Designing a minibinder for a putative pyridoxamine 5'-phosphate oxidase domain

The target is the pyridoxamine 5'-phosphate oxidase putative domain-containing protein from a Rhodospirillaceae bacterium.

Target sequence: MPDSDQSVTPGAMSETQLMKFLARGEVCRVSCLDDDGWPYAAPVWHAYEDGGLYLVGREEARWAHYMSRNPQVFACIDTVVEPNKVLIKGLAEIIETPNIGGKWVPIARRMATRYLGPDGPTYLEPTMNDPRWLIFIRPESIKTWTGNFSRLQ

Starting binder sequence: GLKIDLNNVTPEDAWKIEDYYRKRRNEAKTKEAKRAVKREKFKLQFKILVKMEVKHADKNGDGKISREEYEEIVARLNRAMYAIYLNDLLDDD

Co-folded model of the target and the binder:
Amino acid sequence: MPDSDQSVTPGAMSETQLMKFLARGEVCRVSCLDDDGWPYAAPVWHAYEDGGLYLVGREEARWAHYMSRNPQVFACIDTVVEPNKVLIKGLAEIIETPNIGGKWVPIARRMATRYLGPDGPTYLEPTMNDPRWLIFIRPESIKTWTGNFSRLQ
Amino acid sequence: GLKIDLNNVTPEDAWKIEDYYRKRRNEAKTKEAKRAVKREKFKLQFKILVKMEVKHADKNGDGKISREEYEEIVARLNRAMYAIYLNDLLDDD
């Protein structure tokens, strides 16, 4: 039985717990710095693979443009009903500038399944002719929490 | 215009939906009109995804899922699509 069991001991996530939580498709709140140095934040889909977060963005996405100019980013992925929190400080790497048919496509399909369910790729397929960024956030640090506060000792 | 059987949505229907709303969005003359077209599209697609996920969750084929299962599908899809929809709305100029 995976970590969906509510008997989880509260505290920092093990590696197994982290991987399972990040595979669930919780919305990521990513923040970056705009051109004036102000924080900018957006809710985004993510794919945690290769030791970091992939993001796929519309050509016009402000957060992608900001990340292309300042790679310092912070991501928060959490749930409140069943307490889980993942905080990632990292650096954005532009894997691909906006393009059609690039490496972002299979990642976007996996995202669609994770966030929308088994029929998610059907939802996204007609949009594959719109250009997308592929951005990878390489973590500098990852801080985590899992478990209900009612079970604290 | 757009004729889709919501009880039997096919991959070809997903393409028809995208083409229809892309045309309408390109024809809209104001920022407000373009947003209205996007809202209409997302409302339809949300309805479709709910119906498809309900069918997928009905593994016993009895035509029923619990209220809790339905509410979980709706909540998950709301959160997932909210991330897409809000970014489109805020970034559309």

All structures and binding outcomes here are computed predictions, not laboratory measurements.

Mutant 1. Would you expect P11→L in the binder's first helix and H56→M in its second to loosen its hold on the target? Result: Yes, the predicted hold loosens. Leucine reaches the target's T122 and E125, where proline only grazes T122, and methionine takes over histidine's contact with target P118. The binder's W15, however, loses touch with E125, so the leucine may simply displace a useful neighbour. Either change could be responsible, and the starting sequence remains the working design.

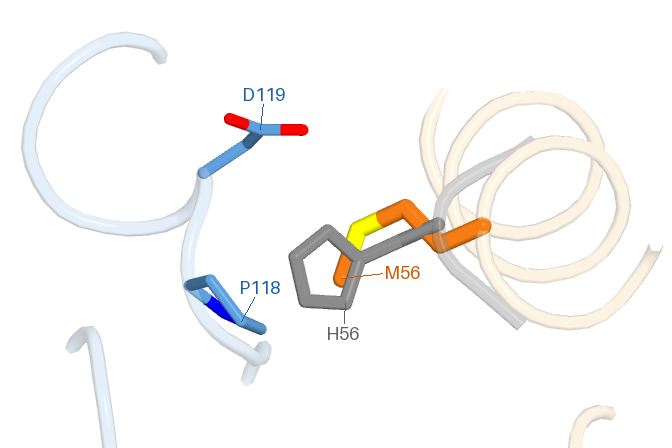
H56→M near target P118 and D119, with the old side chain gray, the new one orange and target residues blue. Throughout, dashed lines are the polar contacts of just the one model drawn; the description keeps to bonds found in a majority of the models.

Mutant 2. Relative to the working design, does E18→I in the first helix make a tighter or a looser binder? Result: Looser, by prediction. Isoleucine keeps the contact with target P126, adds T127 and removes a negative charge near the target's D130, all of which sounds helpful. But binder W15 again leaves target E125. That loss may outweigh the gains, or this site may prefer a polar side chain. The change is dropped.

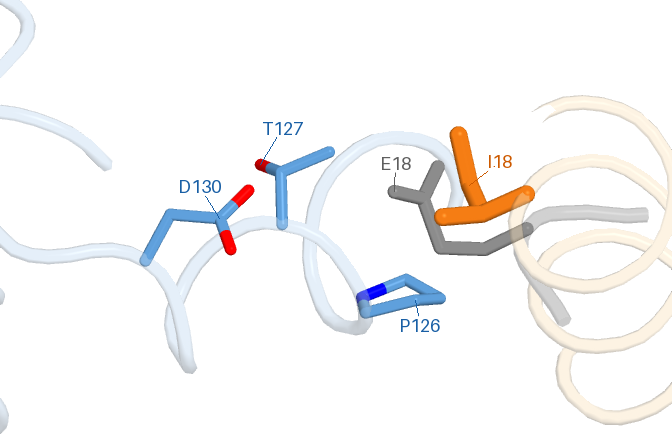
E18→I with target P126, T127 and D130.

Mutant 3. Does F42→M in the second helix strengthen or weaken the modelled complex? Result: It does neither. Neither phenylalanine nor methionine makes lasting contact with the target, which probably explains why exchanging these hydrophobic side chains matters little. F42 stays.

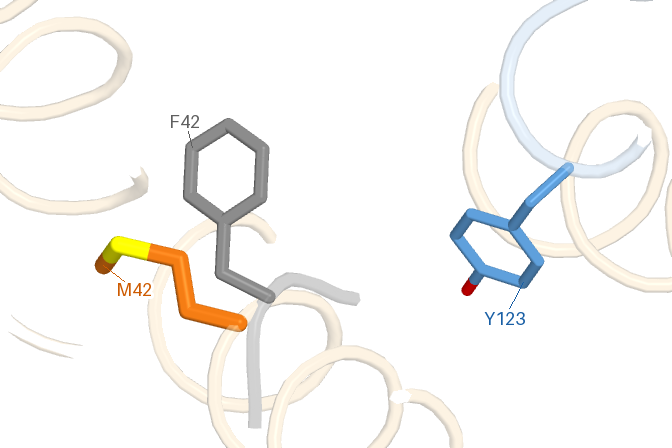
F42→M with target Y123.

Mutant 4. What binding outcome would you expect from E53→R in the second helix? Result: Likely an improvement. Glutamate only brushes the target's loop from L116 to P118, whereas arginine rests against G117. In the third helix, binder R76 gains a hydrogen bond to the backbone of target R24 and a salt bridge with target E26. A positive side chain plausibly suits a loop that leads into the target's acidic D119, although no salt bridge forms there. This mutant becomes the working design.

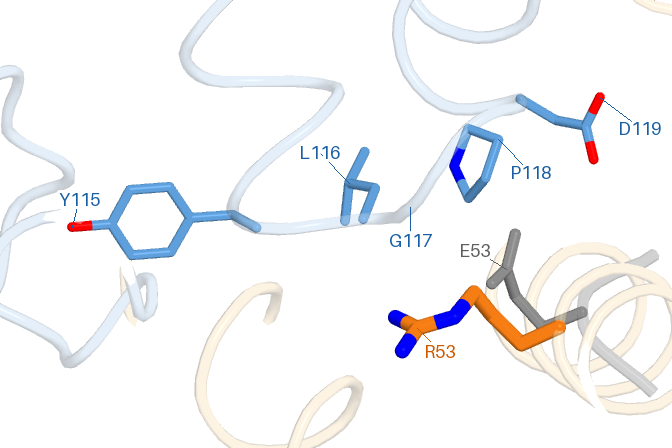
E53→R beside the target stretch from Y115 to D119.

Mutant 5. Could A80→S and D88→S, both in the third helix, give the binder a tighter hold? Result: No, the predicted hold stays similar. Serine 80 preserves the backbone hydrogen bond to target W45 and adds a bond to the backbone of target Y115. Serine 88 gives up the salt bridge with target R58, but binder D91 picks it up, while binder K38 comes unfavorably near that same arginine. Gains and losses may cancel, and neither change is kept.

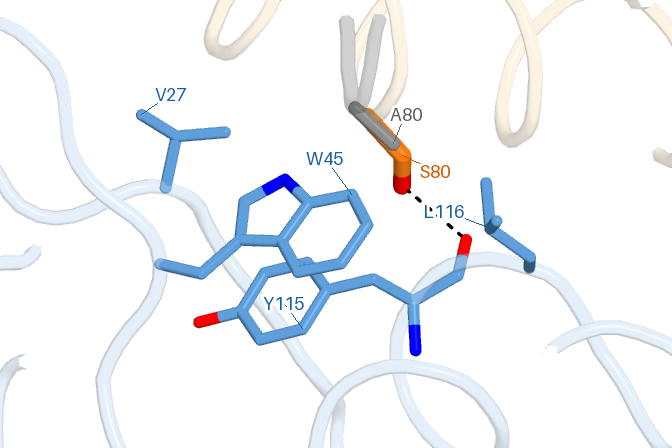
A80→S among target V27, W45, Y115 and L116.

Mutant 6. Suppose someone swaps in Q45→N in the second helix: is that an upgrade? Result: No, the prediction is more of a wash. In the working design this glutamine has no persistent partner, while the shorter asparagine lies against target Y123 and hydrogen-bonds to it. A new hydrogen bond need not pay, perhaps because both groups must give up water to form it. Q45 stays.

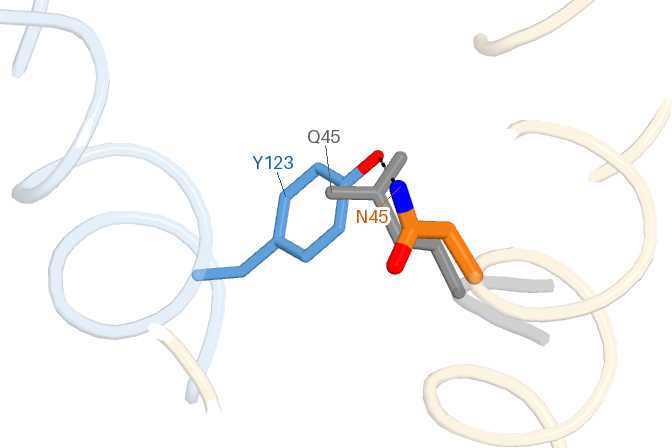
Q45→N next to target Y123.

Mutant 7. Would you expect R53→Y in the second helix and D88→Y in the third to loosen the hold? Result: Yes, the predicted hold is far looser. The changes remove the arginine that meets target G117 and the aspartate that pairs with target R58. The mutant cannot be placed reliably on the target, so its contacts offer no explanation. Bulky rings may fit poorly at one or both sites, and both changes are discarded.

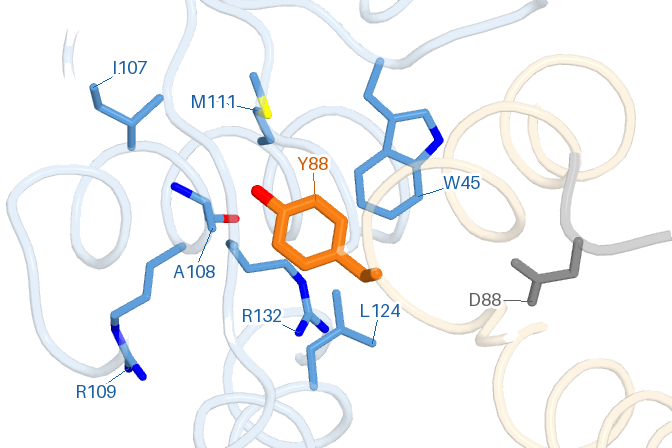
D88→Y laid onto the earlier design's pose, with target residues including W45, M111, L124 and R132.

Mutant 8. With A14→R in the first helix and I84→A in the third, is the binder tighter or looser? Result: Much looser, in the model. Arginine hydrogen-bonds to target T122 and still touches Y123, but loses alanine's contact with P126. The small alanine at 84 still meets target W45. Binder M81 gains target Y123, yet binder P11, R22 and I48 lose target T122, D130 and Y123, respectively. Arginine may push the first helix out of place, or alanine may cover W45 too thinly. Neither is kept.

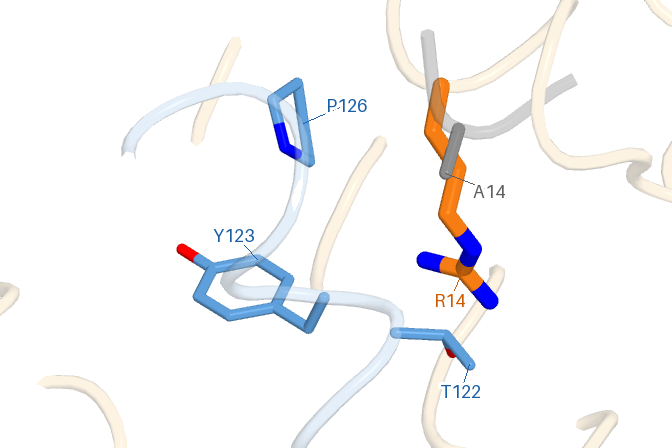
A14→R with target T122, Y123 and P126.

Mutant 9. Do R22→K in the first helix and H56→L in the second strengthen or weaken the complex? Result: They are predicted to weaken it. Lysine retains the salt bridge with target D130. Leucine still meets target P118, but cannot make the hydrogen bond that histidine offers target D119 in the working design. That bond is a plausible cause, although lysine may also contribute. The working design stands.

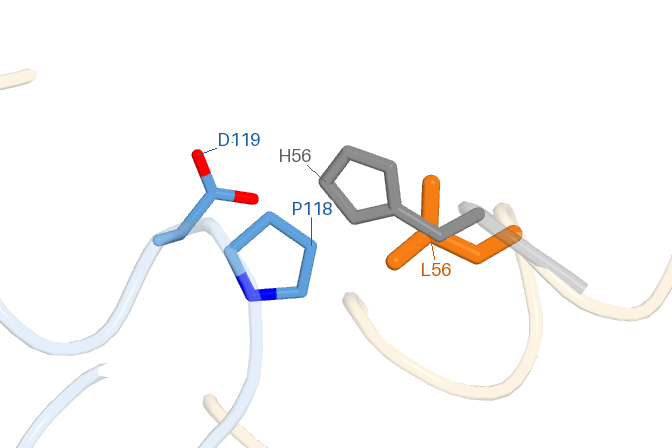
H56→L beside target P118 and D119.

Mutant 10. What outcome would you expect from R22→K paired with R76→M in the third helix? Result: Binding is likely impaired. This time lysine makes no dependable contact with target D130. Methionine only skims target Y115, giving up arginine's hydrogen bond to the backbone of target R24 and its salt bridge with E26. Losing charge pairs on separate helices probably accounts for the decline, though their shares are unknown. Both arginines stay.

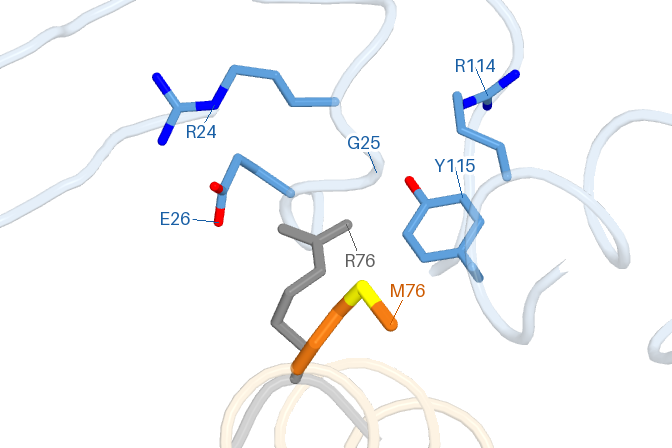
R76→M with target R24, G25, E26, R114 and Y115.

Mutant 11. Could E18→L in the first helix and D88→E in the third tighten the hold? Result: No, the modelled hold is looser. Leucine keeps touching target P126. The longer glutamate lies against target R58 without forming a salt bridge, a role that passes to binder D91, and the backbone of binder D93 bonds to target R62. Meanwhile binder R76 loses its bridge with target E26, and binder W15 loses target E125, just as it does with isoleucine at 18. That repetition casts suspicion on a greasy residue there, without clearing D88→E. Both changes are dropped.

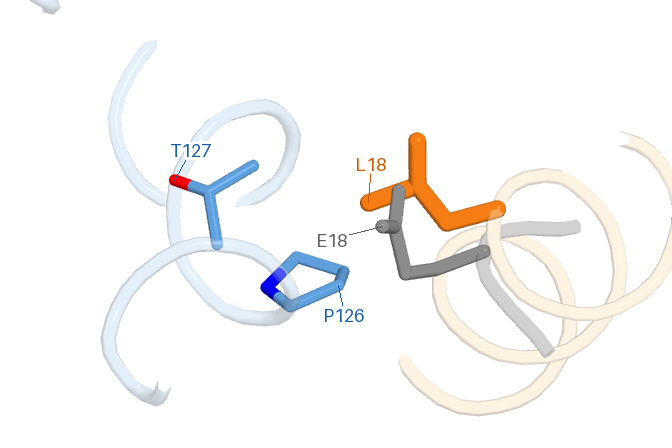
E18→L with target P126 and T127.

Mutant 12. Suppose someone swaps in A80→L and D91→E in the third helix: is that an upgrade? Result: No, it is a large predicted downgrade. Glutamate settles against target E60 and A61, which aspartate only brushes. Leucine keeps target Y115 but loses both the backbone hydrogen bond and the close fit with W45. Binder R53 and R76 find new backbone partners in target L116 and G25, but binder R53, L77 and R79 lose target G117, L116 and E26, respectively. Leucine may wedge the helix out of position, and an acid beside E60 may add to the cost. Neither is kept.

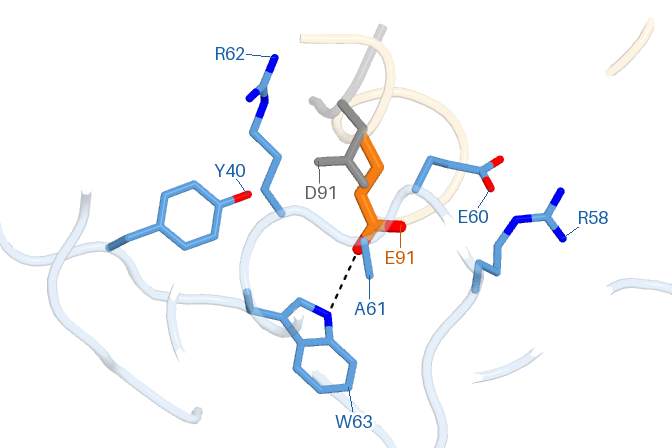
D91→E among target Y40, R58 and E60 to W63.

Mutant 13. Would you expect E18→D in the first helix to loosen the hold? Result: No, the predicted hold is about the same. Aspartate keeps the contact with target P126, and its shorter reach avoids the close approach to target D130. Relieving that repulsion appears to be worth little. Unlike isoleucine and leucine, aspartate does not cost binder W15 its contact with target E125, which may be why it is tolerated. E18 stays.

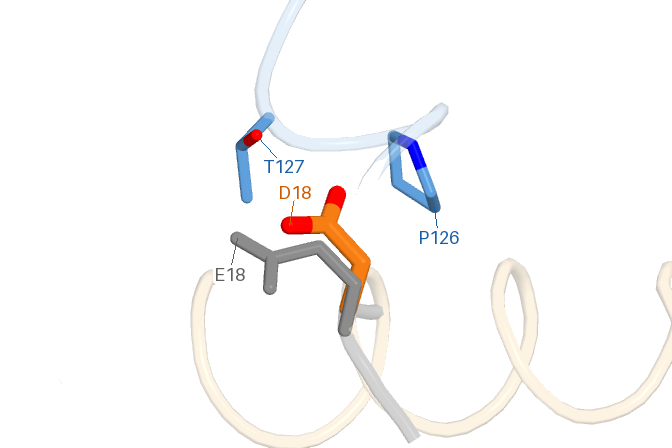
E18→D with target P126 and T127.

Mutant 14. With R22→I in the first helix and A80→I in the third, is the binder tighter or looser? Result: Looser, as computed. Position 22 forfeits its salt bridge with target D130. Isoleucine 80 preserves alanine's contacts with target W45 and Y115, but its neighbours rearrange much as they do with leucine: binder R76 bonds to the backbone of target G25, while binder R53, L77 and R79 lose target G117, L116 and E26. This suggests crowding at 80, though the missing bridge could matter too. Both changes are dropped.

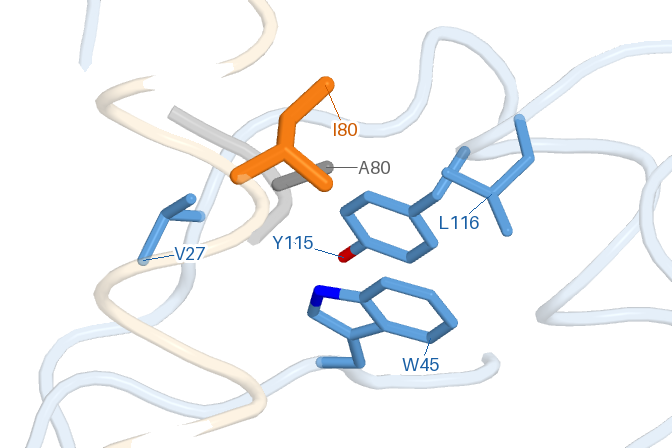
A80→I among target V27, W45, Y115 and L116.

Mutant 15. Do I84→Q and L90→E in the third helix strengthen or weaken the complex? Result: They are predicted to strengthen it. Glutamine lies against target W45 as isoleucine does. Leucine 90 hardly reaches target R62, whereas glutamate bonds to it through its own backbone. Binder M81 gains target L116, and binder D92 forms a salt bridge with target R58, despite nearing the acidic E60. Another acid plausibly suits this arginine-bearing patch, but neither change is tested alone. Both enter the working design.

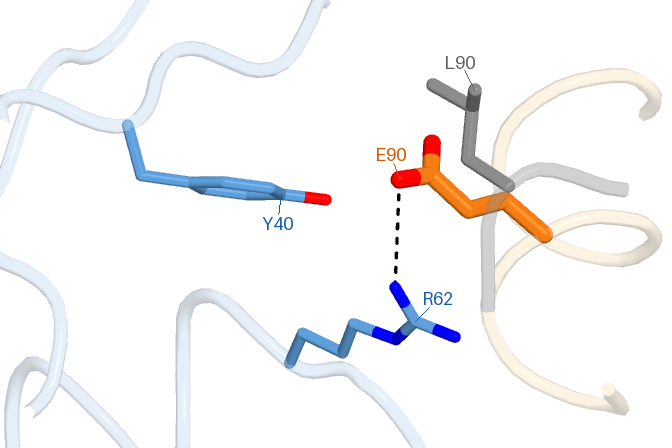
L90→E with target Y40 and R62.

Mutant 16. What outcome would you expect from A14→M and W15→F in the first helix? Result: Binding is likely improved. Methionine touches target Y123 but gives up P126, while phenylalanine preserves tryptophan's contacts with target E125 and P126. Binder M81 replaces binder I48 against Y123. A longer nonpolar side chain beside a smaller ring may fit this surface more snugly, though the contacts alone do not explain the gain or divide the credit. Both changes are carried forward.

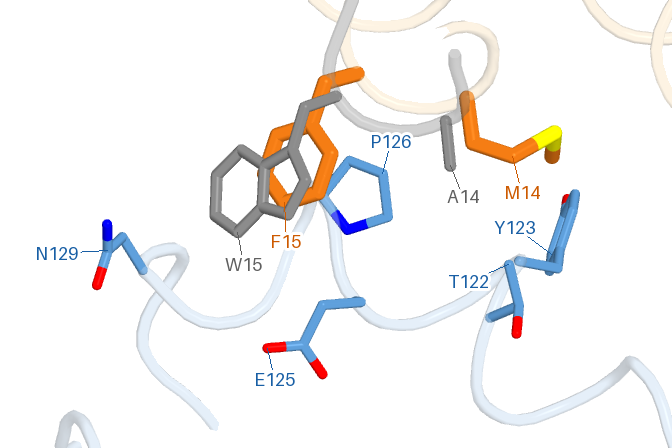
A14→M and W15→F with target T122, Y123, E125, P126 and N129.

Mutant 17. Could E12→A in the first helix and E71→Q in the third tighten the hold? Result: No, the expected hold stays similar. Neither position has a regular partner on the target before or after the change, so removing these negative charges probably leaves the interface alone. The working design stands.

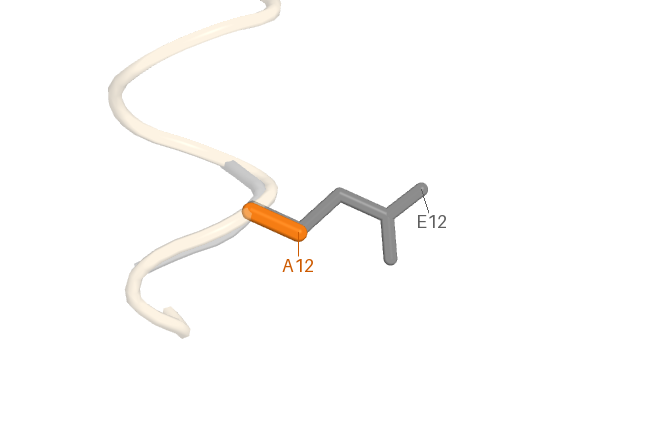
E12→A, with no target residue close enough to be drawn.

Mutant 18. Suppose someone combines Q45→N in the second helix with E71→Q in the third: is that an upgrade? Result: No, it is predicted to be roughly even. Here glutamine and asparagine at 45 both rest against target Y123, and position 71 remains out of contact. Binder E90 gains a hydrogen bond to target Y40, with no evident benefit. Neither change is kept.

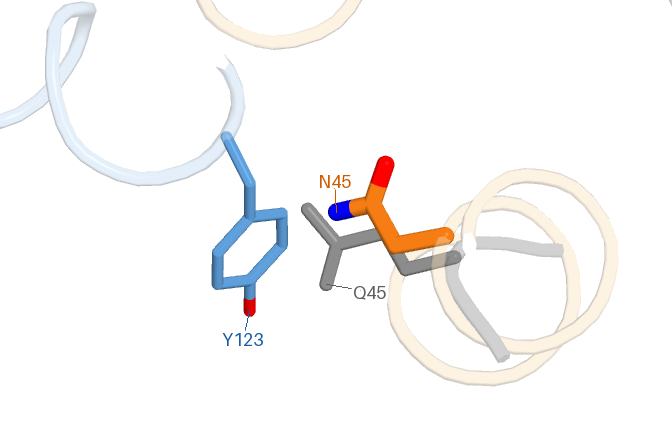
Q45→N beside target Y123.

The best design overall is mutant 16, which carries A14→M, W15→F, E53→R, I84→Q and L90→E. It is predicted to bind far better than the starting design, with a confidently modelled interface.

Final binder sequence: GLKIDLNNVTPEDMFKIEDYYRKRRNEAKTKEAKRAVKREKFKLQFKILVKMRVKHADKNGDGKISREEYEEIVARLNRAMYAQYLNDLEDDD

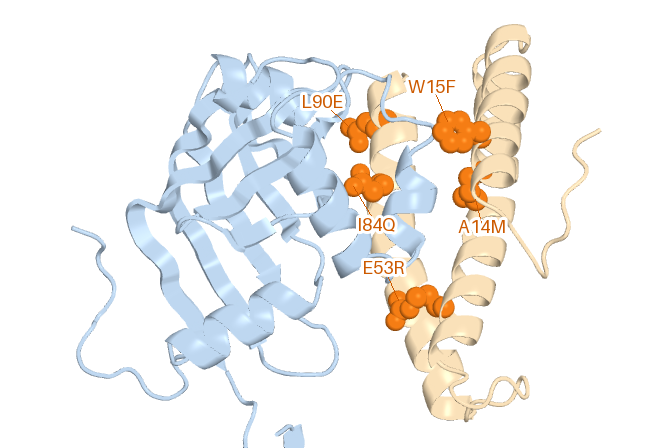
The final complex, with the target pale blue, the binder pale orange and side chains that differ from the start as orange spheres.

For this target, the predictions favor a nonpolar centre surrounded by matched charges. The binder's M14, L49, L77 and M81 cover target L116 and Y123, and an aromatic ring at binder position 15 meets target E125 and P126. The third helix anchors through hydrogen bonds from binder A80 to target W45 and from binder N87 to the backbone of target P43. Position 80 appears to need a small side chain, alanine or serine, while 84 accepts glutamine against W45.

Around that centre, the predictions favor arginine at binder position 53 beside target G117, the only retained change tested alone. They also support keeping binder R22 opposite target D130, R76 and R79 by the target's R24 to E26 loop, and H56 by target P118 and D119. The binder's acidic end, with D88, E90, D91 and D92, complements target R58 and R62.

The modelled outcomes argue against greasy replacements for binder E18 or H56 and against bulk at 80. The largest predicted losses come from R53→Y with D88→Y, A14→R with I84→A, and A80→L with D91→E, each a warning about the pair. Changes tried at binder positions 12, 42, 45 and 71 make little predicted difference.